# A nanobody against a cellobiose-specific IIB protein

A surface rich in nonpolar side chains poses a problem of fit. Burying it is favorable, but a binder must follow its contours and supply partners for any backbone groups it shields from water. Here the surface belongs to the IIB component of a cellobiose-specific phosphotransferase system from Thomasclavelia ramosa, and the sequence may represent just one domain. The binder is a nanobody of 118 residues.

Target sequence: MDKIQQIIPKYKRKGFSKMKKIVLLWDTEIPSDFFVEKLIEESEKGSVKCEIQAYSIAEALENRIDADVVLLSPLICFEQIKIERLVRCPVDIIGIGAYALFDVKAILLKAFDAMRKKRI

Starting nanobody: QVQLQESGGGLVQAGGSLRLSCAASGTTFSRNNFGWYRQAPGKEREFVATILSGGSTFYADSVKGRFTISRDNAKNTVYLQMNSLKPEDTAVYYCAVGVRGGGLYSYWGQGTQVTVSS

In silico complex, binder last:
């Protein structure tokens, strides 16, 4: 079952059509450009407009992060507290199982779930 | 085309051991991430273990210290050694591969049943 299709109607409500900004904080084992490209393609299938950017930890420390959610690679999960101190948006960790299989649907679902929980 | 075939499942008493095998074809084995996932009746599929292309291994907390993932590049086979099995390990176990390139990013085996009796 495609869980992201189940979530998409909530984000299509009037007033929720703004482009969501998803920032990935990434390791060096898998090229981030590949992931970003595929995540954008998957988000377009669901008709949800997303701006997706990837940074290394070093780049994130040198630049202000403007994001609705930050997702960390599981390989740098120990950085979570440091990043939470730098941003005002939710910070979550990509599951290692989804990371290993390039499961971009699961990754997008995690991003949207994290953003949804903050919306109270 | 990538194909995965699991074997080694079966019925075992609690405390016992099994070794699952996953034979892979249709891809460059050494460059891919491999993993084991399991699904118990009425539950969502969950991550068990992975071995990344670089050799790093990761385990779900529920199996750390009991399960070991390994790979044999000469045989294009991934293994899951399962020791100290518990009834809660009962599930269908799936081998999966992460592939960069092509149309699909992951491929799944058909699964092998592991049943742990108390």
């Amino acid at each position: 079952m495609d869980k992201i299709q189940q979530i998409i109607p909530k984000y299509k409500r009037k007033g929720f059509s703004k482009m969501k900004k998803i920032v990935l904080l990434w390791d060096t084992e898998i090229p981030s450009d590949f992931f970003v490209e595929k995540l954008i393609e998957e988000s377009e299938k669901g008709s949800v407009k997303c701006e997706i950017q990837a940074y290394s930890i070093a780049e994130a420390l040198e630049n202000r992060i403007d994001a609705d959610v930050v997702l960390l690679s599981p390989l740098i999960c120990f950085e979570q507290i440091k990043i939470e101190r730098l941003v005002r948006c939710p910070v979550d960790i990509i599951g290692i199982g989804a990371y290993a299989l390039f499961d971009v649907k699961a990754i997008l679902l995690k991003a949207f779930d994290a953003m949804r929980k903050k919306r109270i | 085309q990538v194909q995965l075939q699991e074997s080694g499942g079966g019925l075992v008493q609690a405390g016992g051991s099994l070794r699952l095998s996953c034979a892979a074809s249709g891809t460059t084995f050494s460059r891919n991430n491999f993993g084991w996932y399991r699904q118990a009746p009425g539950k969502e599929r969950e991550f068990v273990a992975t071995i990344l292309s670089g050799g790093s291994t990761f385990y779900a907390d529920s199996v750390k210290g009991r399960f070991t993932i390994s790979r044999d590049n000469a045989k294009n086979t991934v293994y899951l050694q399962m020791n100290s099995l518990k009834p809660e390990d009962t599930a269908v176990y799936y081998c999966a591969v992460g592939v960069r390139g092509g149309g699909l990013y992951s491929y799944w085996g058909q699964g092998t049943q592991v049943t742990v009796s108390s």

Numbering runs sequentially along each chain, without an antibody scheme. All structures are models, and all effects on binding are predicted from them rather than measured.

At the outset, the nanobody's N33 and Y37 hydrogen-bond to the backbone of target A100 and G97, respectively. Framework F47, with T50, L52 and F58 of CDR2, covers target L75, I96, G97 and A100. Binder Y37, A96, S106 and W108 surround target L101, while R100 and Y105 of CDR3 reach target F34, K38 and F102.

## Round 1: G98L+S106V

The G98L+S106V variant is predicted to lose much of its affinity. In CDR3, G98 only grazes target A100, L101 and F102, and S106 rests against target L101. Both swaps add nonpolar bulk, which might seem to suit such neighbors, yet the model finds no reliable binding arrangement. Crowding is plausible, though neither swap can be singled out.

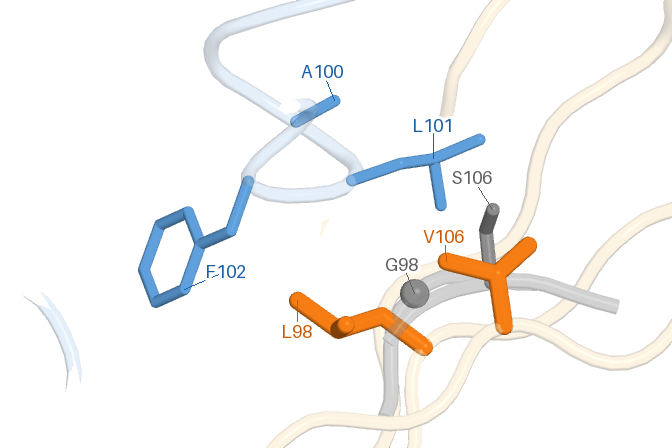
G98L+S106V beside target A100, L101 and F102, with old side chains in gray, new ones in orange and target residues in blue. The close-ups each come from a single predicted structure, whose polar contacts are dashed; only those that persist from model to model count as bonds in the text.

## Round 2: N33I+S106W

In the predictions, N33I+S106W seems to hurt badly. Isoleucine in CDR1 cannot make the hydrogen bond that N33 offers the backbone of target A100, and tryptophan puts a large ring where a small serine meets target L101. Either could be responsible, and the complex is too uncertain to show new contacts.

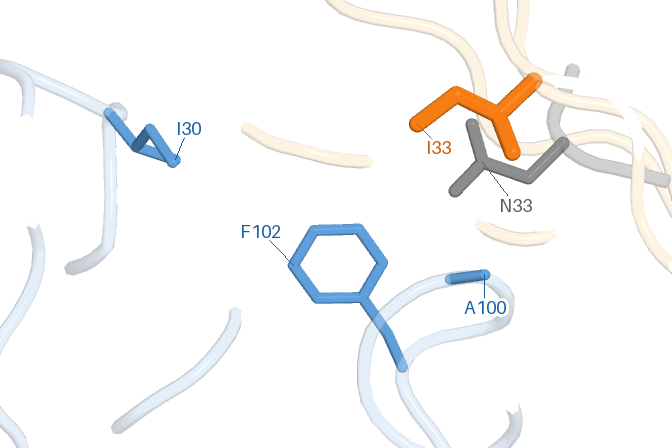
N33I with target I30, A100 and F102.

## Round 3: G98N+Y105H

For G98N+Y105H, predicted binding is far lower. Asparagine adds a polar side chain at position 98, while histidine shrinks the CDR3 ring that lies against target K38 and F102. No dependable complex emerges, and the two effects cannot be separated.

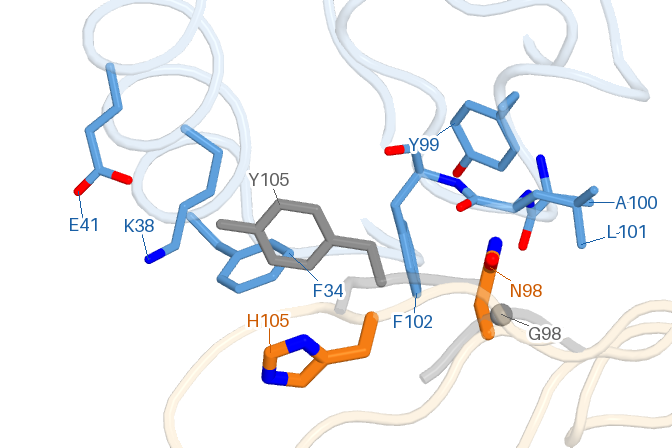
G98N+Y105H laid onto the earlier design's pose, near target F34, K38, A100, L101 and F102.

## Round 4: Y105R

For the Y105R variant, the computed affinity holds roughly steady. Arginine gives up the tyrosine's packing on target K38 and only brushes target F102, and binder R100 leaves target F34. Meanwhile, binder L104 settles against F102 and forms a backbone hydrogen bond to K38. The neighbor apparently makes up for what is lost. The starting nanobody remains the best design so far.

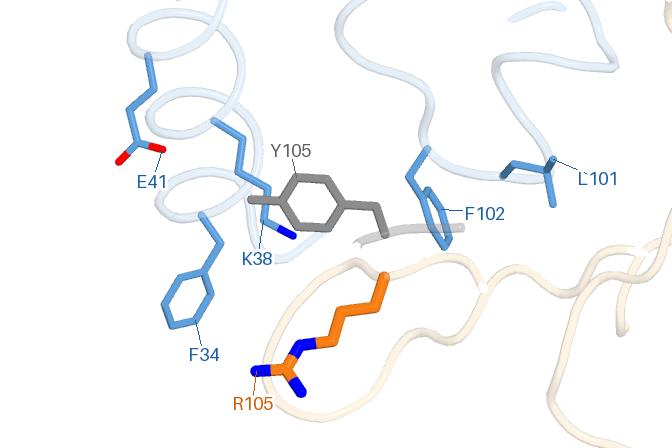
Y105R among target F34, K38, E41, L101 and F102.

## Round 5: G101E

Following G101E, the nanobody is expected to bind more tightly. The glycine, in CDR3, barely reaches target F34, and the glutamate has no consistent target contact at all. The changes occur nearby: binder L104 now packs on target F34 and F35 and hydrogen-bonds through its backbone to target K38, while binder R100 releases F34. Replacing a flexible glycine may favor a loop shape that presents L104 better. G101E is carried forward.

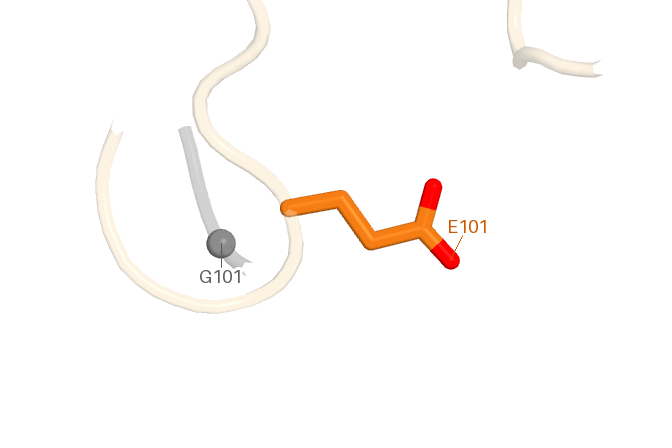
G101E with the old binder laid onto the new pose and no target residue close enough to draw.

## Round 6: S106N

The S106N variant is predicted to keep about the affinity of the best design so far. Asparagine preserves the serine's packing on target L101 and adds a hydrogen bond to that residue's backbone. However, binder Y37 stops packing on target G97, which may offset the gain. The swap is not kept.

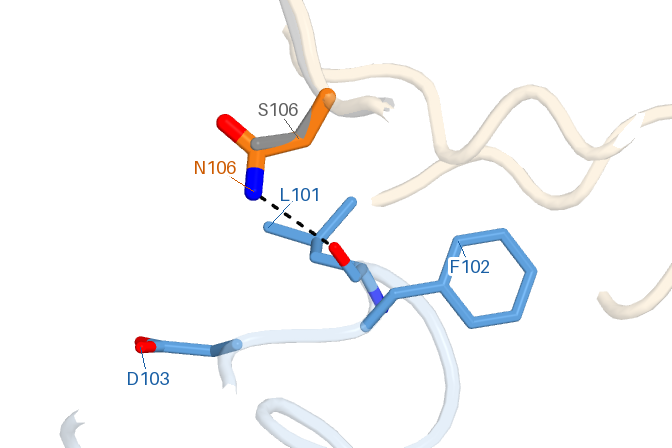
S106N next to target L101, F102 and D103.

## Round 7: N33E

N33E seems to do serious harm to modelled binding. The asparagine packs on target A100 and bonds to its backbone, whereas the glutamate variant has no trustworthy placement on the target. An amide can donate a hydrogen bond to a backbone carbonyl, but a carboxylate cannot. Glutamate is also longer and costly to bury, so shape and charge may both count against it.

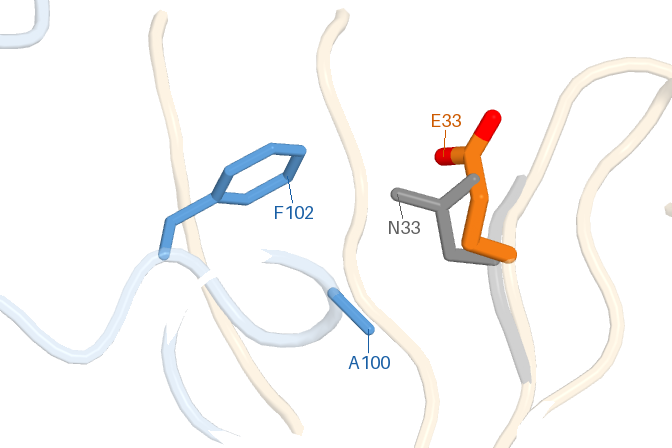
N33E laid onto the earlier design's pose, beside target A100 and F102.

## Round 8: G98Q

For G98Q, computed binding is much lower, and the model cannot settle on a complex. This swap isolates position 98. The glycine's faint contact with target A100, L101 and F102 may mean that the surfaces approach too closely to admit a side chain, or that CDR3 needs glycine's backbone freedom here. Either reading also fits the leucine and asparagine variants.

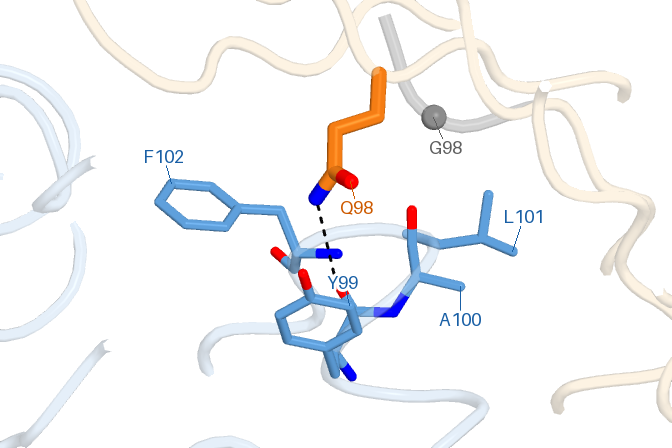
G98Q facing target Y99, A100, L101 and F102.

## Round 9: F58Y

For the F58Y variant, the predicted affinity stays about level. In CDR2, phenylalanine lies against target L75 and I96, while tyrosine keeps only I96. The added hydroxyl finds no hydrogen-bond partner on the target, and the lost L75 contact appears to cost little. F58 stays.

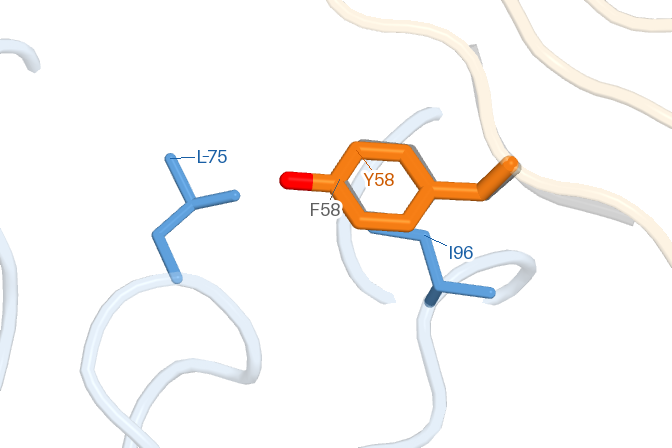
F58Y with target L75 and I96.

## Round 10: L104H+Y105T

Following L104H+Y105T, the nanobody is predicted to hold the target more tightly. In the best design so far, L104 packs on target I30, F34, F35, K38 and F102, while Y105 has only glancing contact. Now the roles reverse. H104 merely skims target F34, whereas T105 packs on F34, K38 and F102 and hydrogen-bonds to the F102 backbone. The backbone bond to target K38 passes from binder L104 to G103.

Threonine's methyl and hydroxyl groups seem well matched to a spot that offers both aromatic rings and exposed backbone. Still, the gain belongs to the pair, and both swaps join G101E.

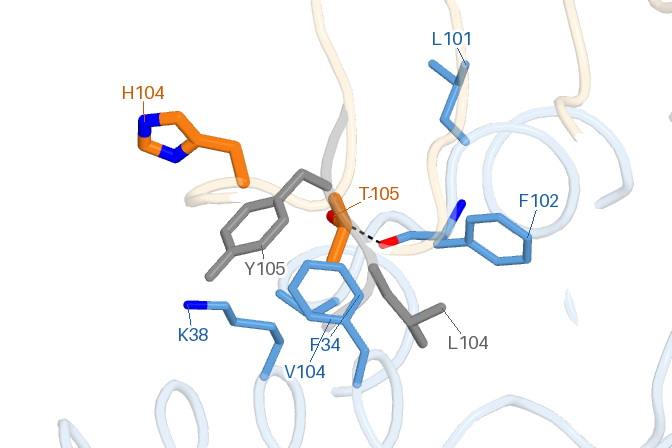
L104H+Y105T with the old binder laid onto the new pose, near target F34, K38, L101, F102 and V104.

## Round 11: E101G+T105Y

The E101G+T105Y variant is expected to lose affinity. These reversions leave H104 as the only difference from the start. Binder position 101 just grazes target F34 with either residue. Tyrosine packs on target K38, F102 and V104, but lacks the threonine's F34 contact and its bond to the F102 backbone. Those losses may explain the decline, although the restored glycine could contribute. E101 and T105 stay.

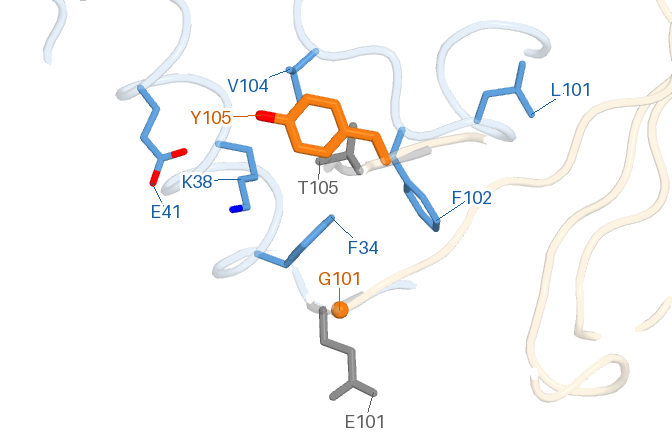
E101G+T105Y near target F34, K38, F102 and V104.

## Round 12: T105Y+S106R

T105Y+S106R seems to hurt predicted binding severely. Tyrosine retains packing on target F34, K38 and F102 but forfeits the bond to the F102 backbone. Arginine still touches target L101 and forms a salt bridge with target D103. Elsewhere, binder Y37 loses its packing on target G97, and binder G103 its bond to K38. A surface salt bridge competes with water, and this one apparently cannot repay the combined losses.

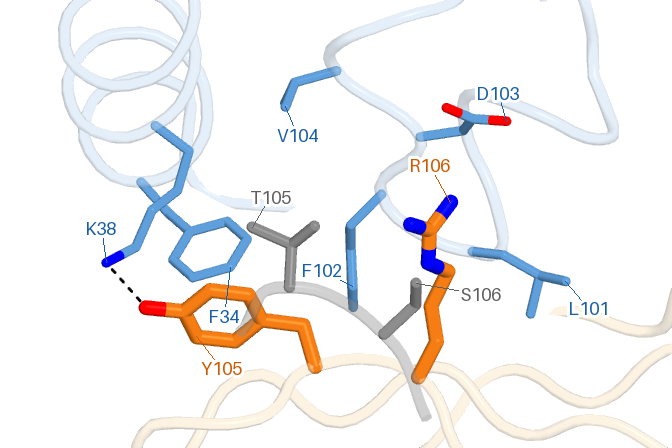
T105Y+S106R with target F34, K38, L101, F102 and D103.

## Round 13: N33Y+F58L

For N33Y+F58L, modelled binding is far lower. A bulky phenol replaces the amide bonded to target A100, and leucine replaces the ring covering target L75 and I96. No credible complex remains to inspect. The result agrees with the other swaps at position 33, but F58L may share the blame.

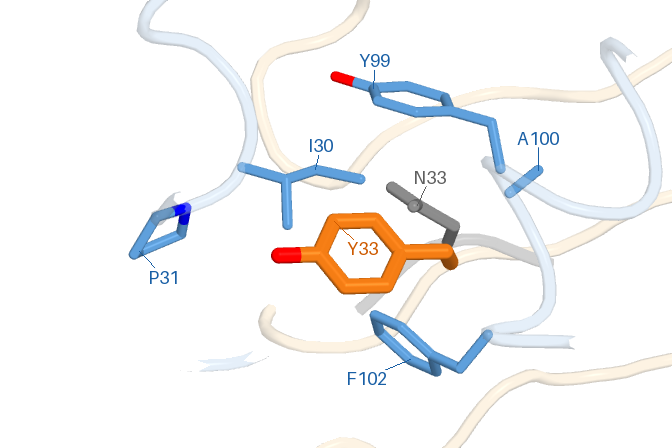
N33Y near target I30, P31, Y99, A100 and F102.

## Round 14: T50K+S106Y

For the T50K+S106Y variant, the computed affinity declines steeply. T50 of CDR2 sits against target I96 and A100, a nonpolar setting where a long, charged lysine is probably hard to accommodate. Tyrosine adds considerable bulk beside target L101. With no convincing bound structure, both remain suspects.

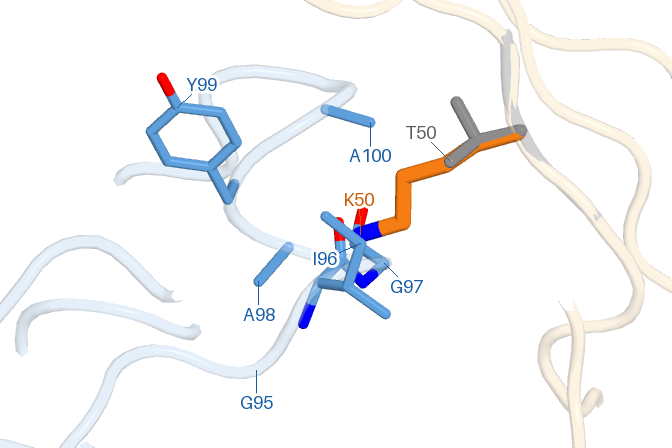
T50K laid onto the earlier design's pose, with target I96, G97, Y99 and A100.

## Round 15: G98P

Following G98P, the nanobody is expected to bind far less tightly, and its position on the target becomes uncertain. Proline adds a ring next to target A100, L101 and F102, restricts the backbone and removes its amide hydrogen. As with glutamine, lack of room or loss of glycine's flexibility could account for the result.

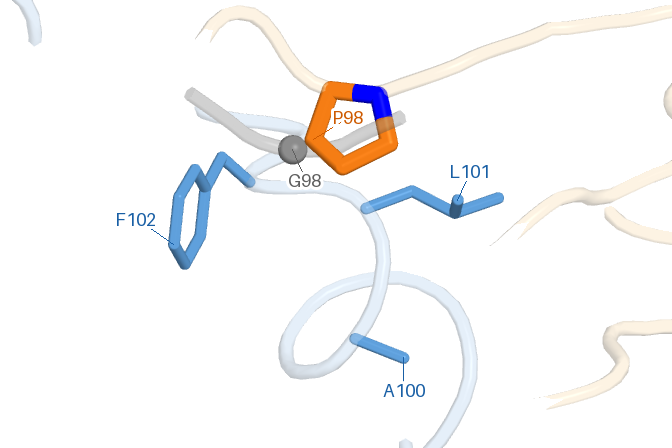
G98P beside target A100, L101 and F102.

## Round 16: T105R

The T105R variant is predicted to lose affinity. Arginine makes only light contact with target K38, L101 and F102, surrendering the threonine's packing and its bond to the F102 backbone. Binder H104 moves onto target F35 and F102, evidently without making up the difference. Arginine is neutral in round 4, perhaps because the tyrosine it replaces there has no such bond to lose.

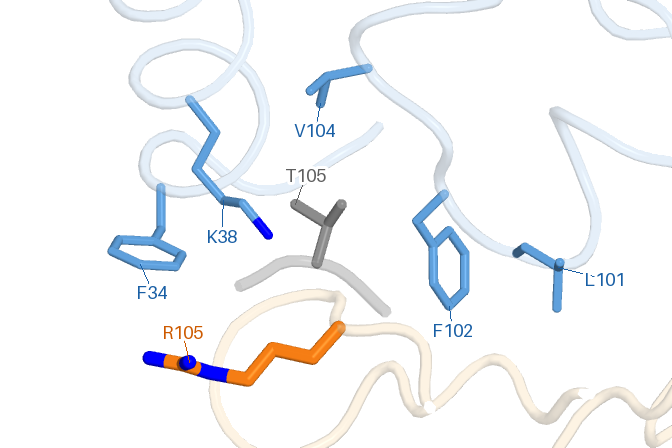
T105R among target F34, K38, L101, F102 and V104.

## Round 17: S106I

The S106I swap seems to hurt in the model. Isoleucine keeps contact with target L101 and extends to target D103. Farther away, binder Y37 loses its packing on target G97, and binder L52 and F58 both lift off target L75. The branched side chain may act as a wedge, tilting the nanobody away from its other contacts.

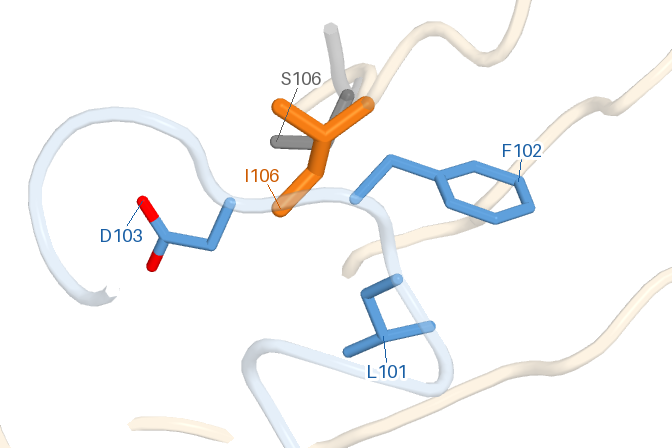
S106I against target L101, F102 and D103.

## Round 18: A96T

For A96T, predicted binding is essentially steady. At the base of CDR3, threonine packs on target L101 just as alanine does. Binder Y37 loses both its hydrogen bond and its packing at target G97, and binder T50 leaves target I96. The contacts do not explain why this costs so little. A96 is retained.

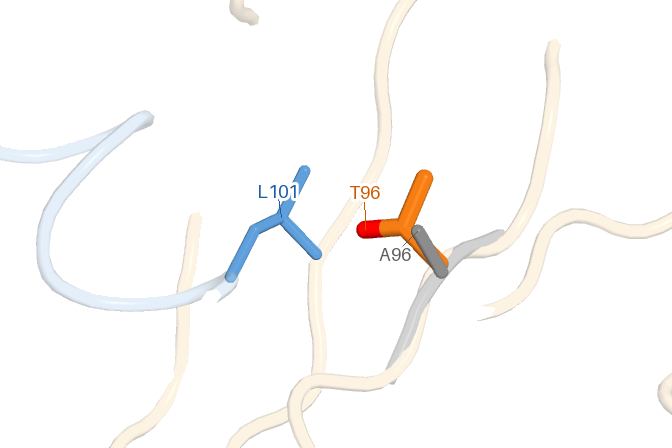
A96T beside target L101.

## Round 19: S106N

For the S106N variant, now made alongside H104 and T105, the predicted affinity improves. As in round 6, asparagine packs on target L101 and adds a hydrogen bond to its backbone, but this time binder Y37 keeps its packing on target G97. The altered CDR3 may let the amide reach its partner without disturbing the framework. The swap is kept.

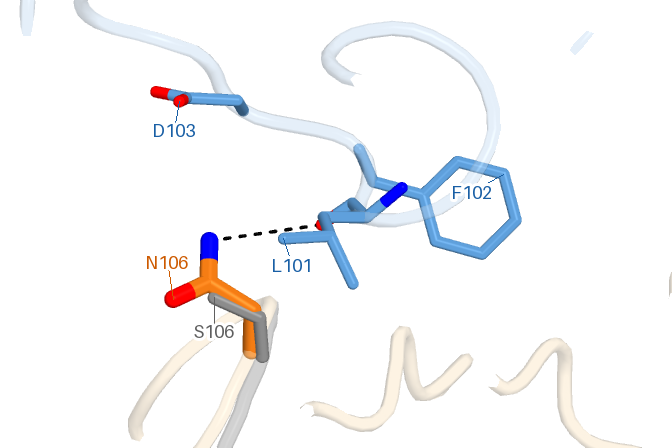
S106N with target L101, F102 and D103.

## What this target wants from a binder

The best design overall is G101E+L104H+Y105T+S106N, which has a confidently modelled interface and is predicted to bind far better than the starting nanobody.

Final nanobody: QVQLQESGGGLVQAGGSLRLSCAASGTTFSRNNFGWYRQAPGKEREFVATILSGGSTFYADSVKGRFTISRDNAKNTVYLQMNSLKPEDTAVYYCAVGVREGGHTNYWGQGTQVTVSS

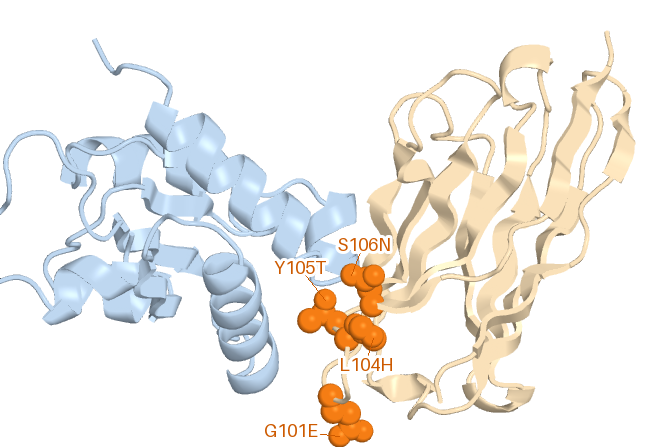
The whole final complex, with the target in pale blue, the binder in pale orange and side chains that differ from the start as orange spheres.

The predictions favor compact polar side chains that pack on the target while bonding to its backbone: binder N33 to target A100, T105 to F102 and N106 to L101. Binder Y37 adds a bond to target G97, though round 18 suggests that its loss can be tolerated.

Around these bonds lies a largely nonpolar cover. Binder F47, T50, L52 and F58 span target L75, I96, G97, Y99 and A100, while binder Y37, A96 and W108 enclose target L101. Tyrosine at binder position 58 and threonine at 96 are acceptable but bring no predicted gain.

In CDR3, the models favor glycine at 98 and glutamate at 101, the latter probably for loop shape. H104 is supported only together with T105, in a loop that also bonds G103 to target K38.

The predictions argue against replacing G98 or N33, and against trading T105 for a larger residue. They also disfavor branched or bulky side chains at 106 and lysine at 50, although among these only S106I is tested alone. Close fit and backbone pairing appear to matter more here than added bulk, and the value of a swap can depend on its neighbors.